Mutating a minibinder against an archaeal transcriptional regulator

The target is a transcriptional regulator from Archaeoglobi, possibly just one domain of it: MLLREELFTQSGNEKGKKVLKLLARSGVCEVLFKLETGPRKFSQLMFDVKINPGALSRHLKTLVELGAVSKNDLEMYELTEYGRELISILRQFFEVGDYSKLRIRTSYFE

The starting design is a 66-residue minibinder: PSERERLKERGMEIVAEIFEYLFKRLGENSLSDIVRFVEVKNAVRSGKNPREALRLVEELARELMQ

Here is the predicted structure of the unmutated complex.
Amino acid sequence: MLLREELFTQSGNEKGKKVLKLLARSGVCEVLFKLETGPRKFSQLMFDVKINPGALSRHLKTLVELGAVSKNDLEMYELTEYGRELISILRQFFEVGDYSKLRIRTSYFE
Amino acid sequence: PSERERLKERGMEIVAEIFEYLFKRLGENSLSDIVRFVEVKNAVRSGKNPREALRLVEELARELMQ
């Protein structure tokens, strides 16, 4: 696992902290989740995520610099292998919130 | 409920507590803590070894939430 291997180096640990800080910014997770379903042009992401062009441009630049996203020959953004591993971990993390909601709902109906 | 079911349920309760802690601090966490949490959560959820999984999640809680 590229993500796990990287996390055990000083450089990789600092990169991971930058990734998490970026994810806390408005619209970044949504951009990554949109790219999970396939490559997207800048305008497609801007429209679908409803994010201003300046913010989207900066987020994509940072994601490319961190190696989670790349820009292909058709001027489309797509997830790298590292980016796909990151999204997989994030989905498994966020799904715990869904389990908490399900547990609460089950308790109310029992 | 069986002892296995009670241990798994207790483990999932602690998983939920750690999740809330990490989620509130998402921009401040290390990615390694998120990966470790996901791995322990999967062990608890599997139910394959509920006593060991409970021990792991309790240890993680102590390390992260002190």

The site is largely helical. It includes the target's hydrophobic Leu7, Leu20, Leu86, Ile89, Phe93, Phe94 and Val96, along with polar Arg4, Lys17 and Gln92. The binder meets it with two helices and the loop between them. All structures and outcomes here come from computation, not experiment. Mutations are always in the binder, and each candidate is built on the running best and compared with it.

We begin with Phe23→Asp + Leu26→Phe. Phe23, in the first helix, and Leu26, in the loop, both rest on target Phe93 and Phe94. The pair is predicted to strengthen binding and becomes the running best. Asp23 only grazes those rings, and binder Arg45 loses its hydrogen bond to target Tyr99, but Phe26 keeps both rings and adds target Leu20, Leu23, Ala24 and Leu90. Filling this hydrophobic patch probably explains the gain, although neither mutation is tested alone.

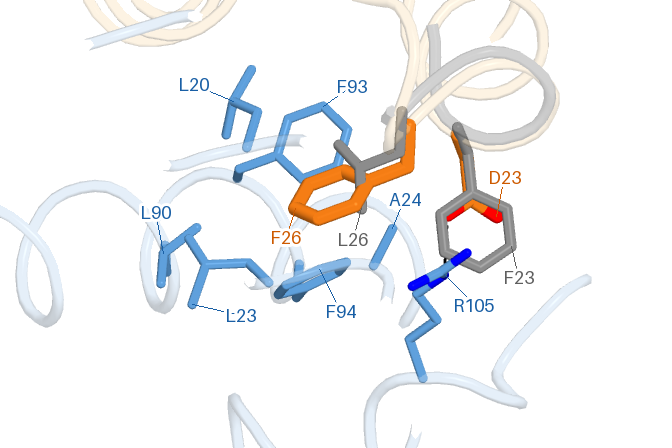
Phe23→Asp + Leu26→Phe near target Leu20, Phe93 and Phe94, with old side chains gray, new ones orange and target residues blue. Throughout, dashed lines are the polar contacts of just the one model drawn; the text counts only contacts that most of the models share.

Next is Ile34→Val + Asn42→Arg, in the second helix. Ile34 contacts target Phe93, and Asn42 hydrogen-bonds to target Gln92. With these mutations, the predicted complex weakens sharply. No reliable pose emerges, so new contacts are unknown. A long, charged arginine may be unable to replace the short amide, but the shortened residue 34 could also contribute.

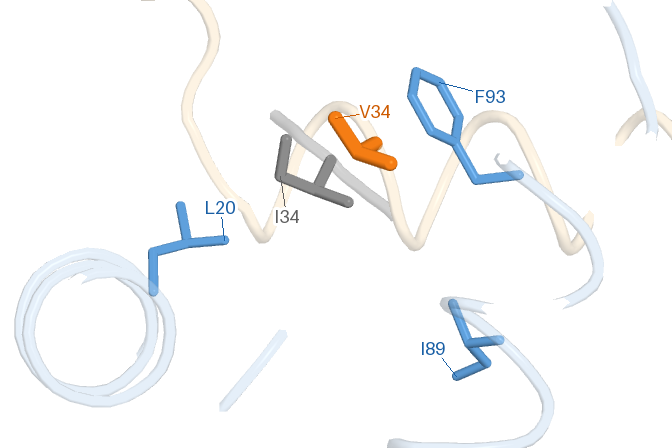
Ile34→Val beside target Leu20, Ile89 and Phe93.

In Phe19→Tyr + Phe26→Asn, first-helix Phe19 starts against target Phe93, Val96 and Gly97, and Phe26 in its hydrophobic patch. This mutant looks like a step backward in the model. Tyr19 preserves the old contacts, whereas Asn26 merely brushes target Ala24. A small polar residue leaving the patch unfilled is the likelier cause.

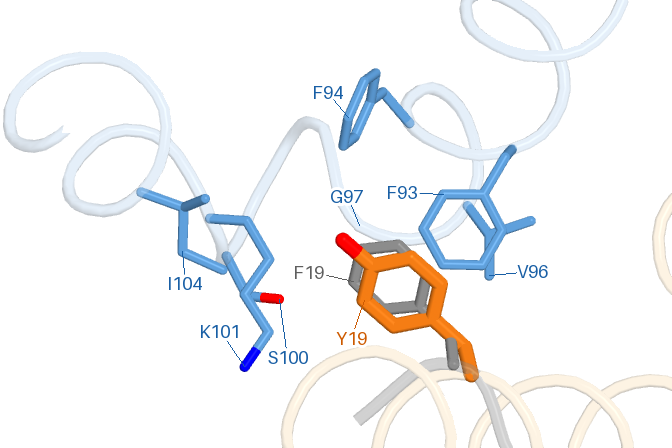
Phe19→Tyr near target Phe93, Val96 and Gly97.

Phe19→Trp + Ile34→Val alters two residues that touch target Phe93. The computed verdict on binding is about steady, so the running best stays. Trp19 retains the phenylalanine's contacts and hydrogen-bonds to the backbone of target Phe93, while Val34 touches target Leu20 and Phe93. Valine is tolerable here, which points suspicion for the earlier loss toward Arg42.

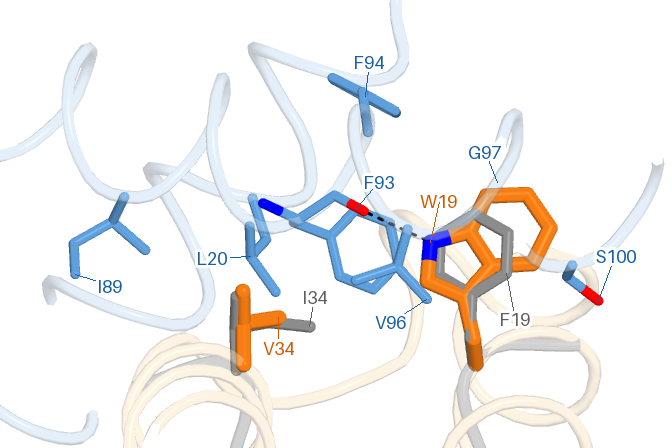
Phe19→Trp + Ile34→Val with target Leu20, Phe93 and Val96.

Phe19→Leu + Leu22→Phe exchanges two first-helix side chains, both lying on target Phe93, with Phe19 also covering Val96 and Gly97. The exchange is predicted to weaken binding greatly. Both new residues reach only target Phe93, and binder Arg45 loses a salt bridge to target Glu95. Moving the ring along the helix apparently cannot replace the coverage lost at 19.

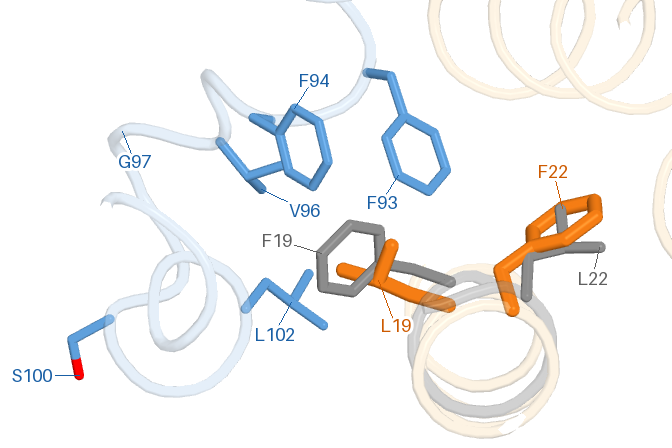
Phe19→Leu + Leu22→Phe near target Phe93, Val96 and Gly97.

Consider Val15→Asp + Phe26→Tyr. Val15, in the first helix, skims target Val96, while Phe26 sits among the target's leucines and phenylalanines. Owing to this pair, the modelled complex is much weaker, with no dependable pose. Either mutation could be responsible, since each puts a polar group by a nonpolar surface, where shedding water is costly.

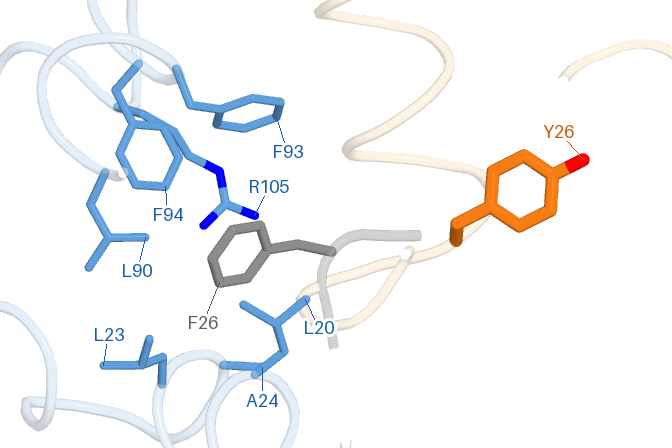
Phe26→Tyr, overlaid on the earlier design's pose, near target Leu20, Leu23, Leu90 and Phe94.

Leu31→Asp + Glu39→Asp changes the second helix. Leu31 nestles against target Leu7, Gly16, Leu20 and Leu86, and Glu39 forms a salt bridge with target Arg4. In the prediction, this mutant is a long step backward and finds no convincing placement. Asp31 would bring charge into a hydrophobic pocket, and Asp39, one methylene shorter than glutamate, may fall short of the arginine.

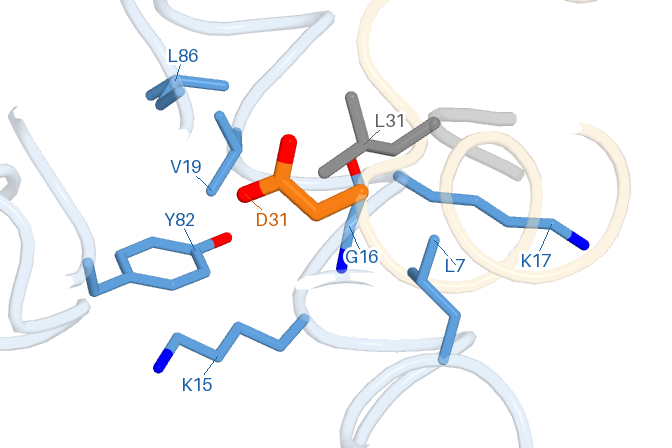
Leu31→Asp, overlaid on the earlier design's pose, near target Leu7, Gly16 and Leu86.

For Asp23→Glu + Ser32→Thr, Asp23 starts at the edge of target Phe93 and Phe94, and second-helix Ser32 on target Leu7. The verdict is little change in predicted binding, and neither mutation is kept. Glu23 grazes target Phe93, and Thr32 grazes target Leu7 and Asn13. Such light contacts probably leave room for conservative substitutions.

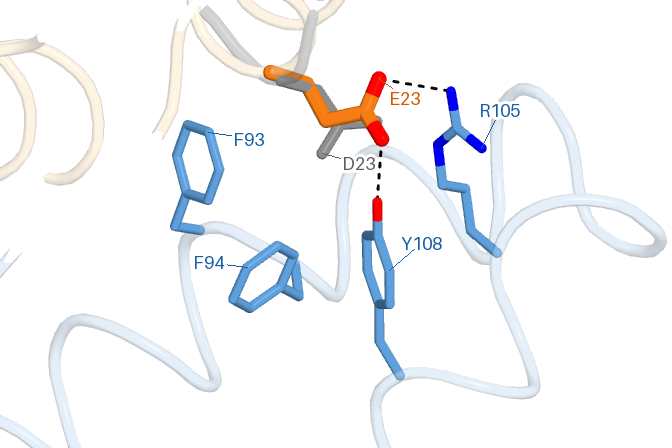
Asp23→Glu near target Phe93, Phe94 and Arg105.

Phe19→Trp + Ser30→Glu involves the ring over target Phe93, Val96 and Gly97, and a loop serine touching target Lys17. The pair is expected to leave binding about as it is, and is not retained. Trp19 repeats its backbone hydrogen bond, and Glu30 forms a salt bridge with target Lys17. The contacts look richer and do not explain the flat result.

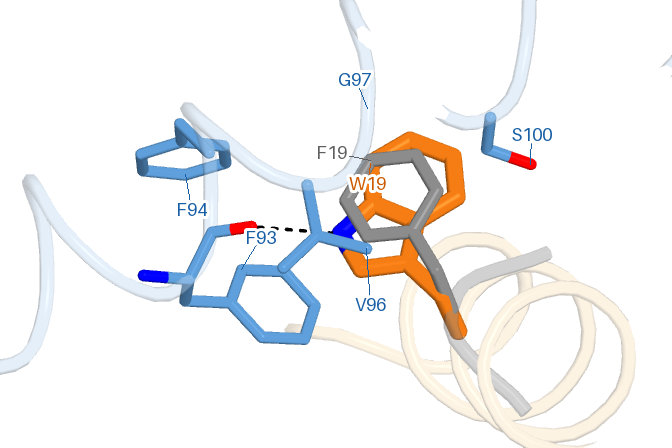
Phe19→Trp against target Phe93, Val96 and Gly97.

Now take Asp23→Met + Glu39→Asp. Asp23 hardly meets target Phe93 and Phe94, while Glu39 pairs with target Arg4. With both mutations, the computed complex weakens severely and has no trustworthy pose. Position 23 has accommodated both phenylalanine and acids, and Asp39 has now accompanied two large losses. The shortened acid is thus the stronger suspect, though it is not isolated.

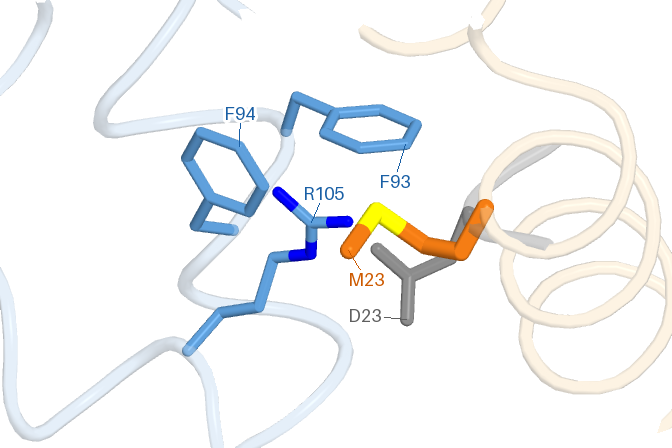
Asp23→Met, overlaid on the earlier design's pose, near target Phe93, Phe94 and Arg105.

Phe19→His + Phe37→Tyr changes a ring on each helix, both touching target Phe93 and Val96. This mutant looks like a wash in the model and is set aside. His19 and Tyr37 keep target Phe93 but lose Val96, as does binder Lys41. His19 also leaves target Gly97, yet hydrogen-bonds to the backbone of target Phe93, which may offset the lost packing.

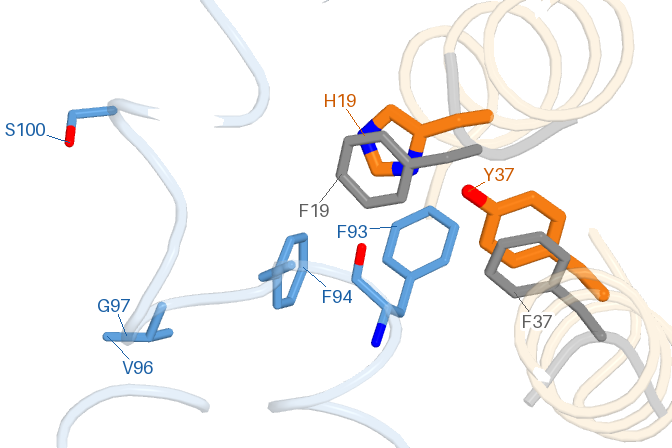
Phe19→His + Phe37→Tyr around target Phe93 and Val96.

In Phe19→Tyr + Ser30→Glu, the outgoing residues again contact target Phe93, Val96 and Gly97, and target Lys17, respectively. Here the verdict is improved predicted binding, and this becomes the running best. Tyr19 keeps the ring's contacts, and Glu30 bridges to target Lys17. The Trp19 + Glu30 candidate differs only at 19, so tyrosine seems to suit that position better than tryptophan, for reasons the contacts do not reveal. How much Glu30 adds remains open.

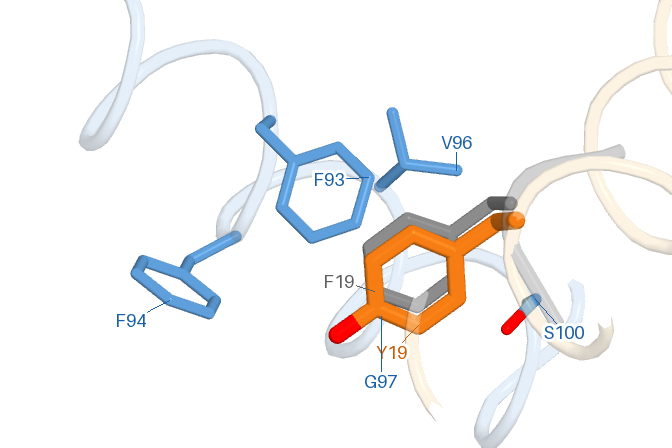
Phe19→Tyr beside target Phe93, Val96, Gly97 and Ser100.

Glu30→Ala + Leu31→Arg replaces the partner of target Lys17 and the leucine among target Leu7, Gly16, Leu20 and Leu86. The pair is predicted to weaken binding substantially. Ala30 has no salt bridge, and Arg31 loses target Leu86. Binder Phe26 also slips off target Leu20, and binder Val38 off target Ile89. As with Asp31, charge probably suits this pocket poorly, though the lost bridge may contribute.

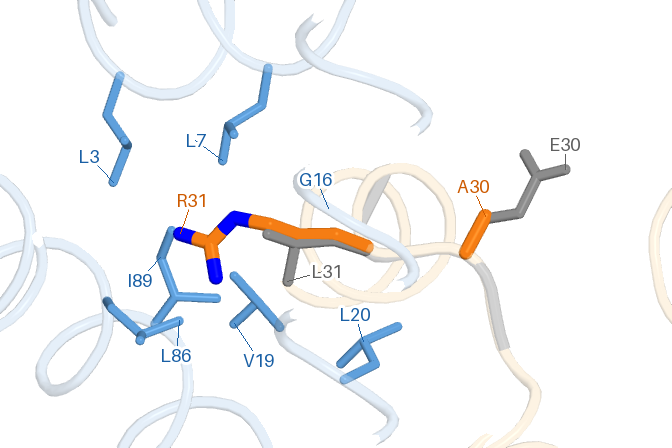
Glu30→Ala + Leu31→Arg near target Leu7, Gly16, Leu20 and Leu86.

Arg45→Tyr + Lys48→Glu acts at the far end of the second helix. Arg45 only brushes target Glu95 and Tyr99, and Lys48, in the following loop, has no lasting target contact. The modelled complex stays about as strong as before, and the running best is unchanged. Tyr45 skims target Val96, Glu48 stays clear, and binder Lys41 gains a hydrogen bond to the backbone of target Gln92. These positions appear peripheral.

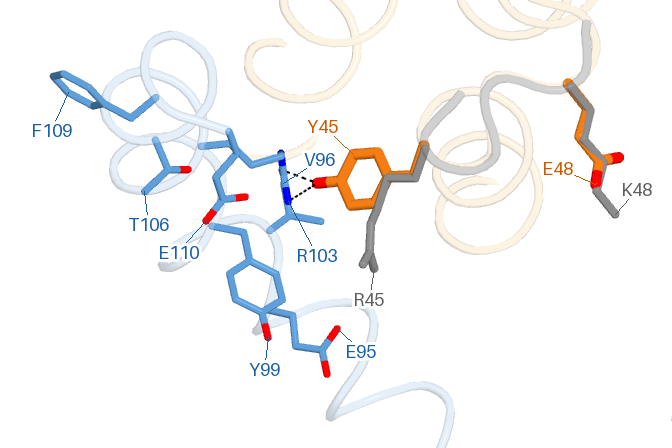
Arg45→Tyr + Lys48→Glu with target Glu95, Val96 and Tyr99.

Tyr19→Ala + Glu30→Ala trims the ring on target Phe93, Val96 and Gly97 and the acid paired with target Lys17. The computation marks this mutant as a step backward. Ala19 scarcely reaches target Phe93, Ala30 touches the lysine without a salt bridge, and binder Phe37 and Lys41 lose target Val96. A new bridge from binder Asp23 to target Arg105 apparently cannot make up for these losses.

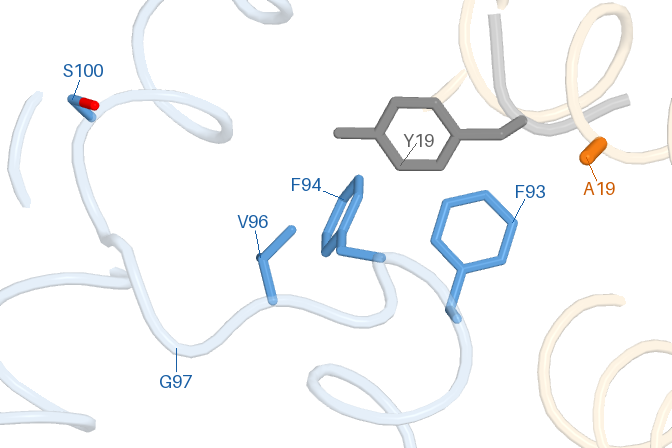
Tyr19→Ala near target Phe93, Val96 and Gly97.

Met12→Arg + Tyr19→Val pairs a first-helix methionine lacking steady target contact with that same ring. The computed verdict on binding is much worse. Arg12 makes no steady contact either, Val19 holds target Phe93 and Val96 but loses Gly97, and binder Ile34 picks up target Leu20. Losing the ring is a plausible cause, but the contacts do not explain a larger drop than with alanine. Valine's poor helix propensity or Arg12 may play a part.

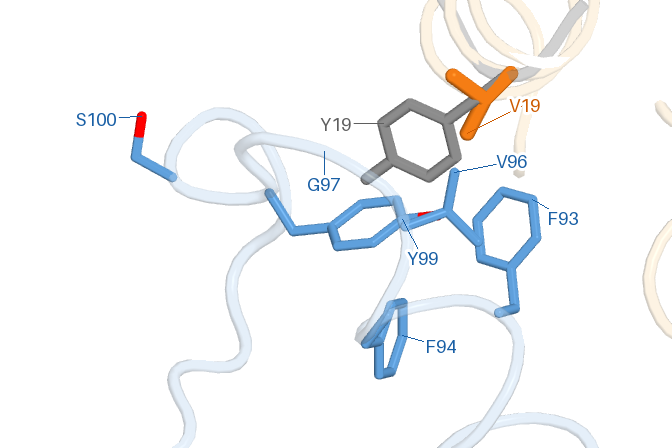
Tyr19→Val near target Phe93, Val96 and Gly97.

Glu13→Asp + Ser46→Thr changes one residue in each helix. Glu13 just reaches target Arg103, and Ser46 has no regular partner on the target. The pair is predicted to weaken binding markedly, leaving no reliable pose. Such sparse contacts cannot account for this. Both replacements are somewhat less suited to helices, so the binder's own structure may suffer.

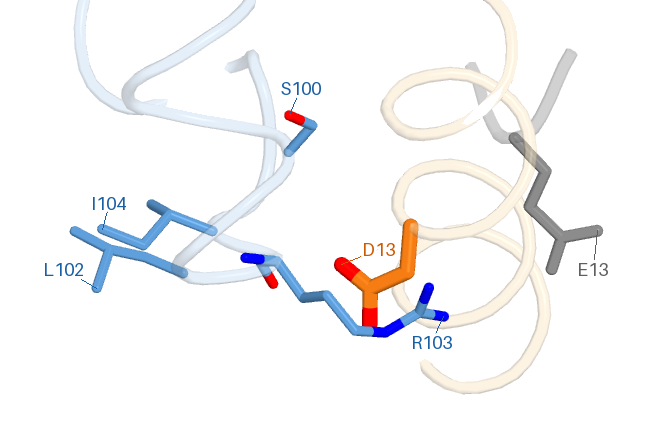
Glu13→Asp, overlaid on the earlier design's pose, near target Ser100 and Arg103.

Asn29→Val + Glu30→Arg alters the loop, where Asn29 grazes target Leu20 and Glu30 bridges to target Lys17. The predicted complex holds about as well as before, and the running best stands. Val29 still grazes target Leu20, while Arg30 leaves the lysine and lightly touches target Asn13 and Leu20. The salt bridge therefore seems dispensable, at least alongside Val29.

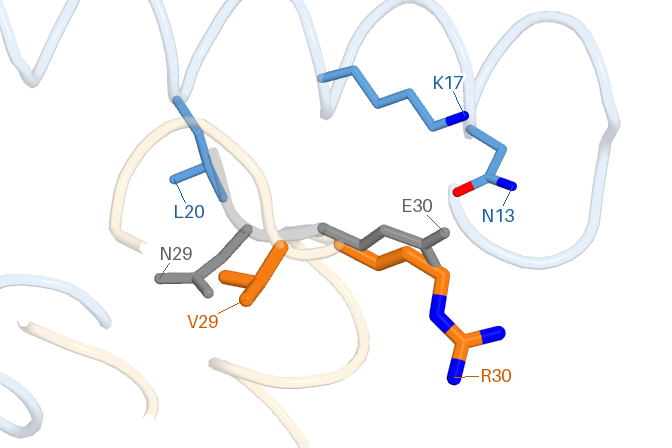
Asn29→Val + Glu30→Arg near target Asn13, Lys17 and Leu20.

The best design overall carries Phe19→Tyr + Phe23→Asp + Leu26→Phe + Ser30→Glu. It has a confidently modelled interface and is predicted to bind far better than the start: PSERERLKERGMEIVAEIYEYLDKRFGENELSDIVRFVEVKNAVRSGKNPREALRLVEELARELMQ

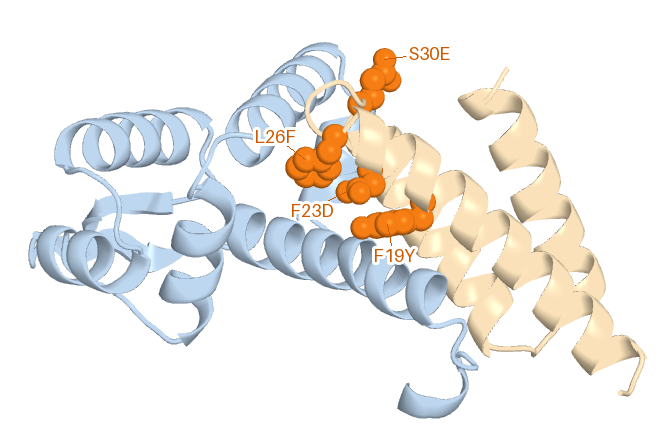
The final complex, with the target pale blue, the binder pale orange and side chains that differ from the start as orange spheres.

For this target, the predictions favor hydrophobic coverage centered on its Phe93. Binder position 19 does best with an aromatic ring, preferably tyrosine, over target Phe93, Val96 and Gly97. Position 26 favors phenylalanine in the patch running from target Leu20 to Phe94, and position 31 favors leucine against target Leu7, Gly16, Leu20 and Leu86. Binder Leu22, Ile34, Val35, Phe37 and Val38 complete the nonpolar face.

At the rim, the predictions favor keeping binder Glu39 for target Arg4 and binder Asn42 for target Gln92. Glutamate at 30 complements target Lys17 but appears optional, and positions 23, 29, 32, 45 and 48 allow some variation. They disfavor aliphatic residues at 19, polar ones at 26, charge at 31 and a shorter acid at 39, and they suggest caution even with conservative helix mutations outside the main contacts. Since every candidate carries two mutations, these single-position preferences remain inferences.